# Editing a nanobody against DNA topoisomerase IV

The target is a Bacteroidota protein annotated as DNA topoisomerase IV, possibly a single domain of it. Its site consists mostly of strands, where tyrosines and aliphatic side chains lie among charged residues.

Target sequence: MRFFYLLLLLTLLSCYSTTRNCKDFKTGEFYSEVIIGDVLYKSTFSRSKNLQVEIYNKKTDSSQLRWINDCEVVFKTINPKNMAEQKDIHLKILTTTDSSYTYEYSYVGEIKKQKGIAYRVK

Starting nanobody: QLQLVESGGGLVQAGGSLRLSCTASGSAVGMGWFRQGPGKEREFVAYIDLDDGSTYYADSVKGRFTISRDNAKNTLYLQMNSLKSEDTAVYYCAAVQRRLPLLFEVWGKGTRVTVSS

Backbone model:
Amino acid sequence: MRFFYLLLLLTLLSCYSTTRNCKDFKTGEFYSEVIIGDVLYKSTFSRSKNLQVEIYNKKTDSSQLRWINDCEVVFKTINPKNMAEQKDIHLKILTTTDSSYTYEYSYVGEIKKQKGIAYRVK
Amino acid sequence: QLQLVESGGGLVQAGGSLRLSCTASGSAVGMGWFRQGPGKEREFVAYIDLDDGSTYYADSVKGRFTISRDNAKNTLYLQMNSLKSEDTAVYYCAAVQRRLPLLFEVWGKGTRVTVSS
Repeated sequence: MRFFYLLLLLTLLSCYSTTRNCKDFKTGEFYSEVIIGDVLYKSTFSRSKNLQVEIYNKKTDSSQLRWINDCEVVFKTINPKNMAEQKDIHLKILTTTDSSYTYEYSYVGEIKKQKGIAYRVK
Repeated sequence: QLQLVESGGGLVQAGGSLRLSCTASGSAVGMGWFRQGPGKEREFVAYIDLDDGSTYYADSVKGRFTISRDNAKNTLYLQMNSLKSEDTAVYYCAAVQRRLPLLFEVWGKGTRVTVSS
């Protein structure tokens, strides 16, 4: 009886694998929070196969998406307004739940990353 | 490349005031202040969006610190009032050159603030 419970616990731990389900987040409607200290920056975005439209503080930006693999994507700003916006962004999904993911991002080729979390909206 | 130079740090008694300055050599879309106390991680202090003037503060400084800017001098300020010993840190100016995503990519060398009891 105790061995069966121990085996069940081990199988349950296996079912809670750290495998990310990044494909579920390649399209949809989301909101994101970027935490800087104890201040939350919020944005909303829609994502389709190769396009993301993001709204922050009543401003709208669009980016072309190129998925490197299921969990990593490069953003290229559409109609960049300055030199910084001409630089591409690398984003990596770190963890997933059924309705959210954590991520890190930077300019392509940079080591220092910032982190955020995104939540699915219906 | 954008460069940031902080000034105005020094020794001040608890309850006192100090104003930090950060001069920028170019354009930014937002600027802010971070600090690193002895043996601590760098932490956020304040941010201002240079387009619409929106300000953001860490809870630990809210009501005591005020971030502002002088566009003509391209200078960011941090007015620090009611200083406490826990405000002792090296204060860093940081700048954001793109709003989406928000990235603090340019940093100054820092200015030291010491609050004595």

All structures and binding effects here come from computational prediction, not from laboratory measurement. Numbering runs sequentially along each chain and follows no antibody scheme.

The binder initially engages through its third variable loop, CDR3, at positions 97 to 105, supported by its framework and CDR2. Each mutant is made from the parent, meaning the best design so far.

## Mutant 1

Q: What do R98K and L103Q do to binding?

A: They are predicted to impair it. Binder R98 hydrogen-bonds to target T77 and the backbone of A84 and K87, while binder L103 rests on target Y105, Y107 and Q114. Lysine offers fewer hydrogen-bond donors, and glutamine is more polar than leucine. Either could matter, but the mutant cannot be placed reliably.

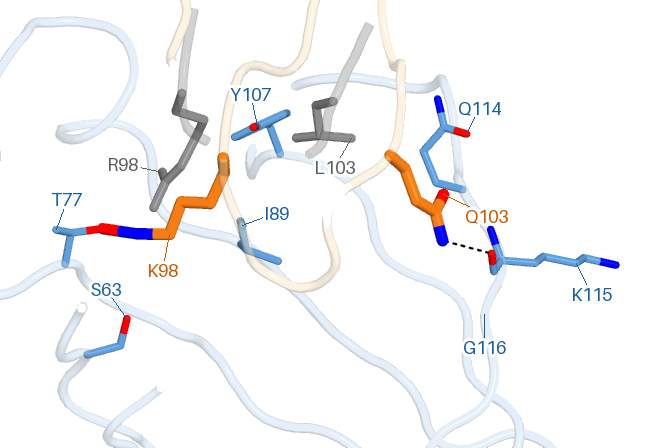
R98K and L103Q near target T77, I89 and Y107, with old side chains gray, new ones orange and target residues blue. Dashes in these pictures mark polar contacts in a single prediction; the text follows the consensus of the predictions, so the two can differ.

## Mutant 2

Q: Suppose R99F and L102Y are swapped in. Is that an upgrade?

A: No, a predicted downgrade, with no dependable pose. In the parent, R99 lies against target Y56, and binder L102 against target I36 and Y41. Aromatic rings may fit these spaces poorly, though neither edit is tested alone.

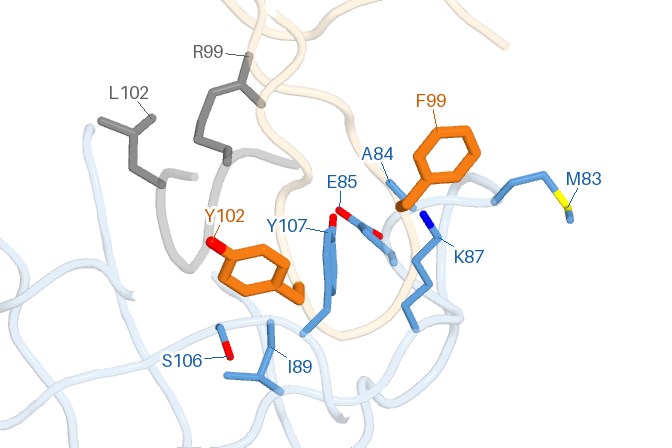
R99F and L102Y laid onto the parent's pose, with target E85, I89 and Y107.

## Mutant 3

Q: Would Q97E and L100K compromise the binder's hold?

A: Yes, the modelled hold weakens. Binder Q97 makes a backbone hydrogen bond with target N82, and binder L100 touches target E54, Y56 and D61. Lysine might seem suited to those acids, yet no convincing complex emerges, so the cause stays open.

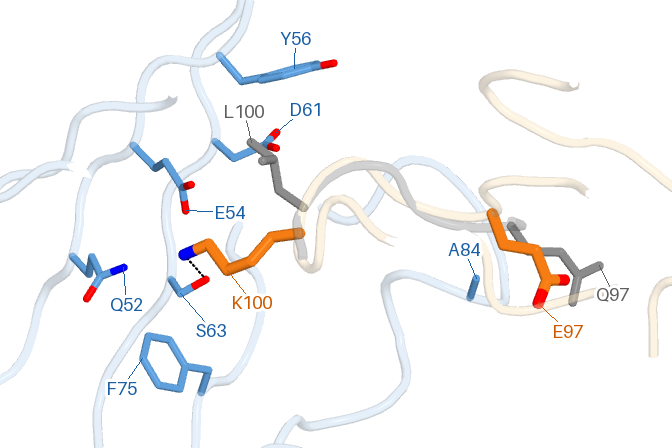
Q97E and L100K with target E54, Y56, D61 and A84.

## Mutant 4

Q: Are Y56F and R98L predicted to strengthen or weaken binding?

A: They are predicted to weaken it, and the pose becomes uncertain. Binder Y56, which meets target V39 and Y41, loses only a hydroxyl. Leucine at binder 98 cannot make arginine's side-chain hydrogen bonds, a plausible cost that this pair does not isolate.

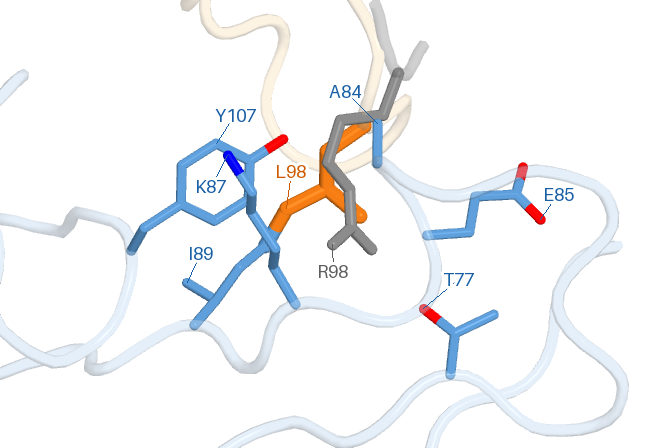
R98L with target T77, A84 and K87.

## Mutant 5

Q: Would the binder bind better or worse after Y47H and Y56M?

A: Worse, according to the prediction. Both binder tyrosines lie outside CDR3 and lean on target Y41, with binder Y56 also reaching target V39. A smaller ring and a flexible chain may cover this patch less well, although their placement is unresolved.

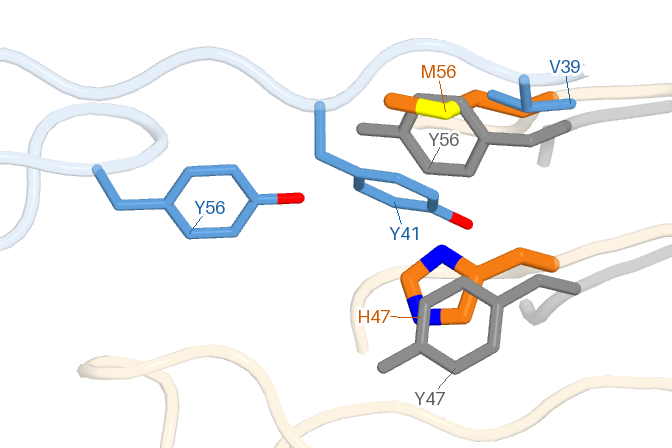
Y47H and Y56M with target V39, Y41 and Y56.

## Mutant 6

Q: What is the predicted consequence of D51Y and L103V?

A: Decline. Tyrosine removes the charge behind the salt bridge from CDR2 residue D51 to target K59. Valine shortens the binder side chain that reaches target Y105 and Y107. Either loss could contribute, and no trustworthy pose separates them.

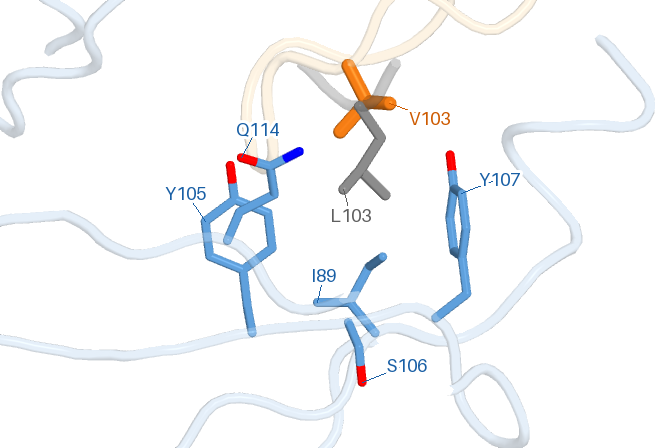
L103V with target I89, Y105 and Y107.

## Mutant 7

Q: How do D51N and R98N affect binding?

A: They impair computed binding and leave the binder's position unclear. Neutral N51 cannot form a salt bridge with target K59, and binder N98 is probably too short to span arginine's partners.

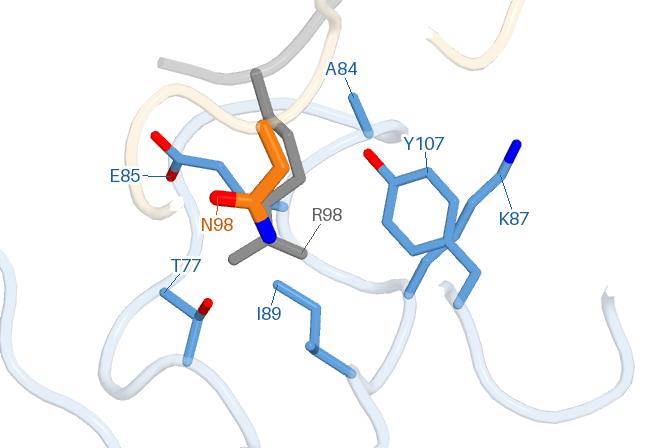
R98N with target T77, A84 and K87.

## Mutant 8

Q: Suppose the binder takes R98E and F104T. Is that an upgrade?

A: No, the prediction is more of a wash, and the pose is different. Binder E98 leaves arginine's partners for target Y56, close to the like charges of E54 and D61. Binder 104 trades target I36 for Y105 and Q114, hydrogen-bonding to the tyrosine. Gains may offset losses in this arrangement. The starting design remains the parent.

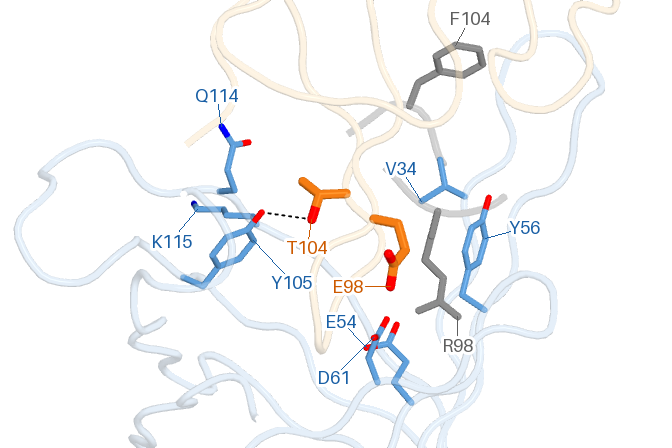
R98E and F104T with target E54, Y56, D61 and Y105, the old binder laid onto the new pose.

## Mutant 9

Q: Would L103P and E105P compromise the binder's hold?

A: Unlikely; the hold is predicted to tighten. The pose shifts, and binder 103 moves from target Y105, Y107 and Q114 onto V34, I36 and Y41, with a backbone hydrogen bond to Y105. Binder 105 gives up its hydrogen bond to target Y107 and settles against I36 and Q114.

Neighbouring residues change partners too: binder L102 now meets target Y103 and Y105, while binder D59 loses its backbone hydrogen bond to target D38. Proline restricts the backbone and offers a nonpolar ring, so the pair may favor a loop shape that suits these strands. This mutant becomes the parent.

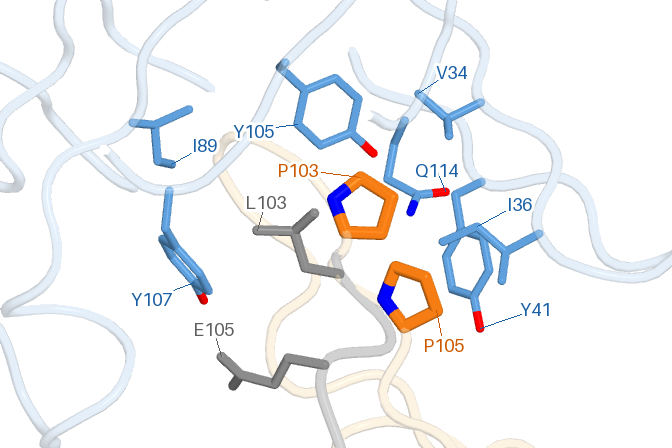
L103P and E105P with target V34, I36, Y41, Y105 and Q114.

## Mutant 10

Q: Is P103L predicted to strengthen or weaken binding?

A: It is predicted to weaken it greatly. Leucine returns in place of the proline that sits on target V34, I36 and Y41, and the complex is no longer well defined. Binder P105 is still present, so E105P alone does not deliver the previous gain.

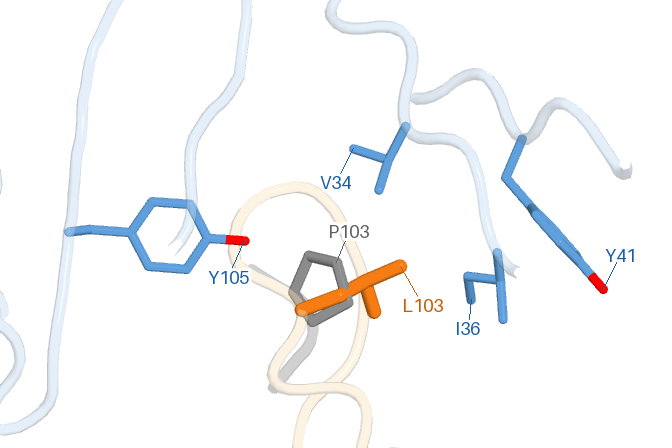
P103L with target V34, I36, Y41 and Y105.

## Mutant 11

Q: Would binding be better or worse after L102R and F104M?

A: Far worse in the prediction, with no credible placement. In the parent, L102 contacts target Y103 and Y105, and binder F104 covers target I89, Y105, S106 and Y107. Adding a charge and removing a ring may both disturb this largely hydrophobic fit.

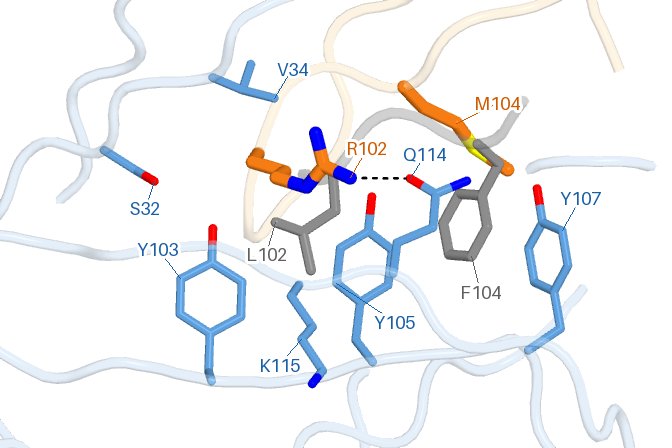
L102R and F104M with target Y103, Y105 and Y107.

## Mutant 12

Q: Briefly, what is the expected consequence of P103V and F104L?

A: Steep decline. Both replacements are hydrophobic, but valine lacks proline's backbone constraint and leucine lacks the flat face that F104 presents to the target's tyrosines. Shape probably matters here, though the new contacts cannot be established.

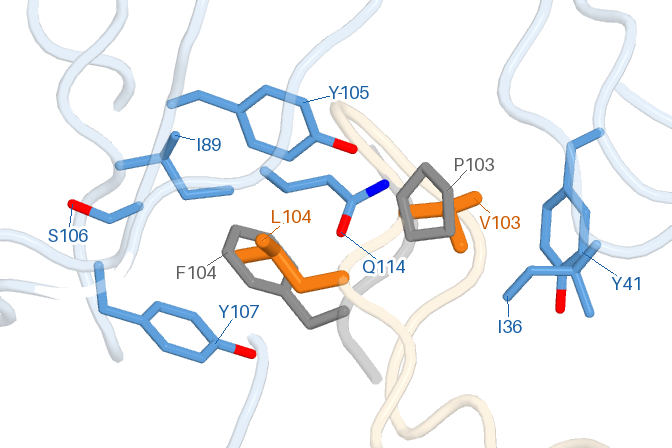
P103V and F104L with target I36, Y41, I89 and Y105.

## Mutant 13

Q: What do P101K and F104W do to binding?

A: They severely impair predicted binding, leaving the pose in doubt. Binder P101 nestles against target E54, F75 and I89, where a long charged chain may not fit. Tryptophan keeps binder 104 aromatic but may be too bulky. The two effects cannot be separated.

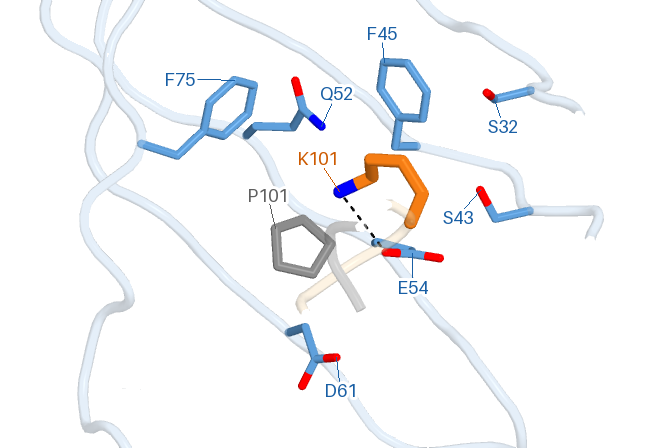
P101K with target E54, D61 and F75.

## Mutant 14

Q: Suppose F104V is swapped in alone. Is that an upgrade?

A: No, a large predicted downgrade, without a reliable structure. This single edit shows that binder F104 matters in its own right. Valine probably cannot span target I89, Y105 and Y107 as the phenyl ring does.

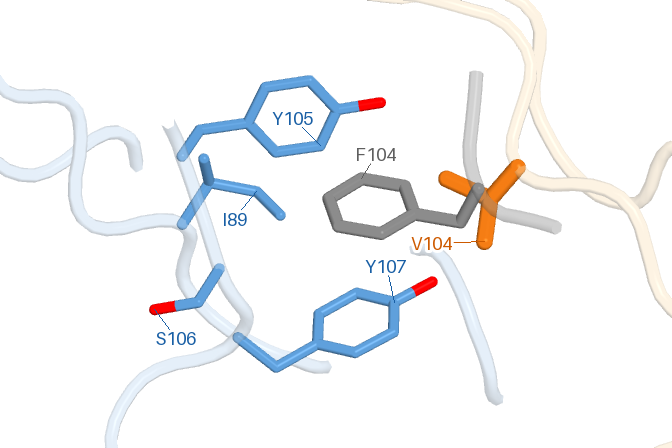
F104V with target I89, Y105, S106 and Y107.

## Mutant 15

Q: Would G30L and Q97E compromise the binder's hold?

A: Unlikely; the computed hold tightens. Binder E97 keeps glutamine's contact with target A84 and hydrogen bond to Y107, and adds a salt bridge to K87. In CDR1, G30 has no steady partner and L30 only grazes target Y41. Binder R98 gains contacts with target A84 and K87, while losses include the bridge from binder D51 to target K59.

The new charge pair is a plausible explanation, but neither edit is isolated, and Q97E also appears in the weaker mutant 3, with another companion and parent. Both edits are carried forward.

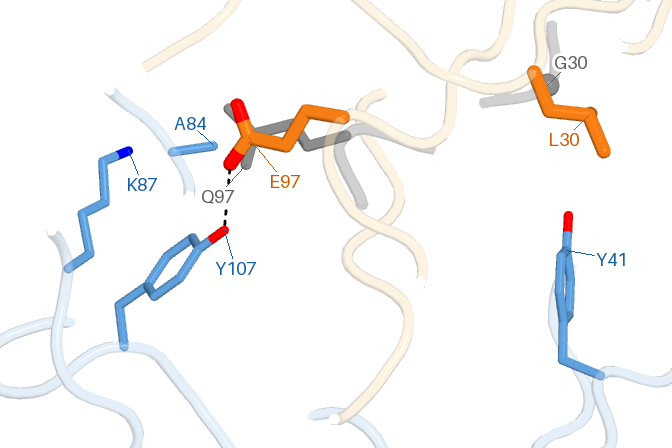
G30L and Q97E with target Y41, A84, K87 and Y107.

## Mutant 16

Q: Is R99L predicted to strengthen or weaken binding?

A: It is predicted to strengthen it. Binder R99 touches and hydrogen-bonds to target Y56. Leucine gives up that bond but contacts both target Y41 and Y56, with a backbone hydrogen bond to Y41. A compact nonpolar side chain may suit these two rings better. The salt bridge from binder D51 to target K59 also returns, and this mutant becomes the parent.

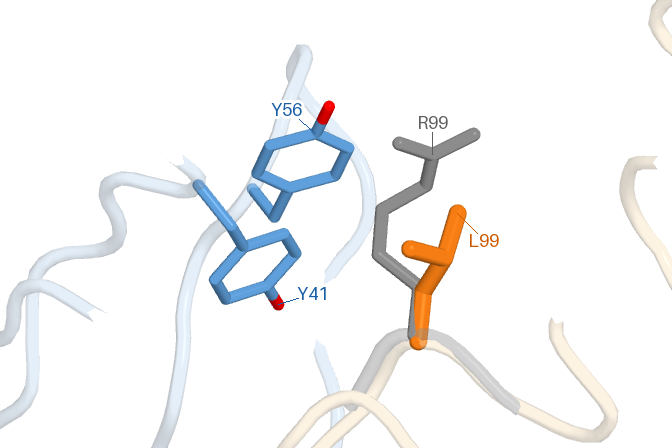
R99L with target Y41 and Y56.

## Mutant 17

Q: Would this parent bind better or worse after P103L?

A: Far worse, as modelled. Leucine keeps target V34, I36 and the backbone hydrogen bond to Y105, but loses Y41. Further along the loop, binder E97 loses target A84 and K87, and binder L99 loses its hydrogen bond to target Y41. This spread suggests that proline positions its neighbours as well as making contacts itself.

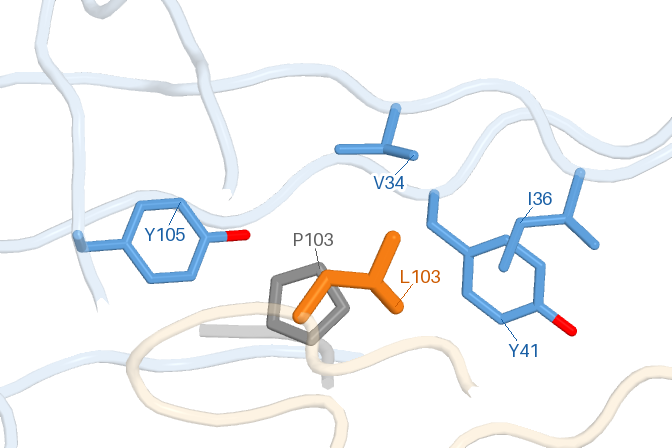
P103L beside target V34, I36, Y41 and Y105.

## The resulting design

The best design is mutant 16, carrying G30L, Q97E, R99L, L103P and E105P. It is predicted to bind far better than the start, with moderate confidence in its modelled interface.

Final sequence: QLQLVESGGGLVQAGGSLRLSCTASGSAVLMGWFRQGPGKEREFVAYIDLDDGSTYYADSVKGRFTISRDNAKNTLYLQMNSLKSEDTAVYYCAAVERLLPLPFPVWGKGTRVTVSS

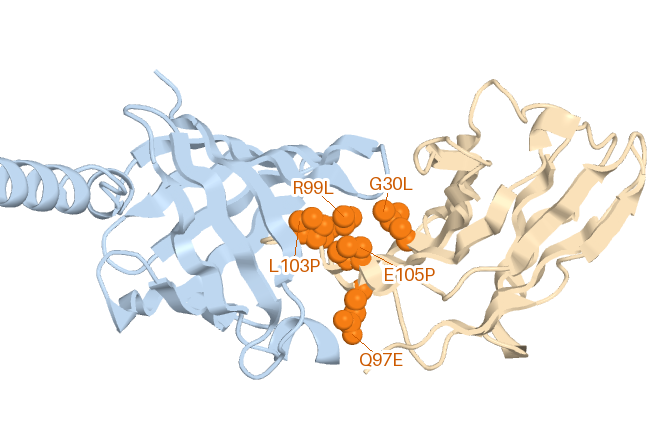
The whole final complex, with the target pale blue, the binder pale orange and side chains that differ from the start as orange spheres.

## What this target wants from a binder

The predictions favor a constrained, largely nonpolar CDR3 lying across the target's tyrosine-rich strands. Single edits give the clearest support to three binder residues: proline at 103 against target V34, I36 and Y41; phenylalanine at 104 over target I89, Y105 and Y107; and leucine at 99 against target Y41 and Y56. Binder L100, P101, L102 and P105 extend this surface, though they are edited only in pairs. Framework F34 and F44 add contacts around target V39.

The favored design surrounds this core with matched polar groups: acids at binder 51 and 97 facing target K59 and K87, and arginine at binder 98 hydrogen-bonding to target T77 and the backbone of A84 and K87.

The predictions discourage replacing binder P103 or F104, even with the other hydrophobic residues tried. More tentatively, because the evidence comes from paired edits, they also discourage positive charges at binder positions 100 to 102.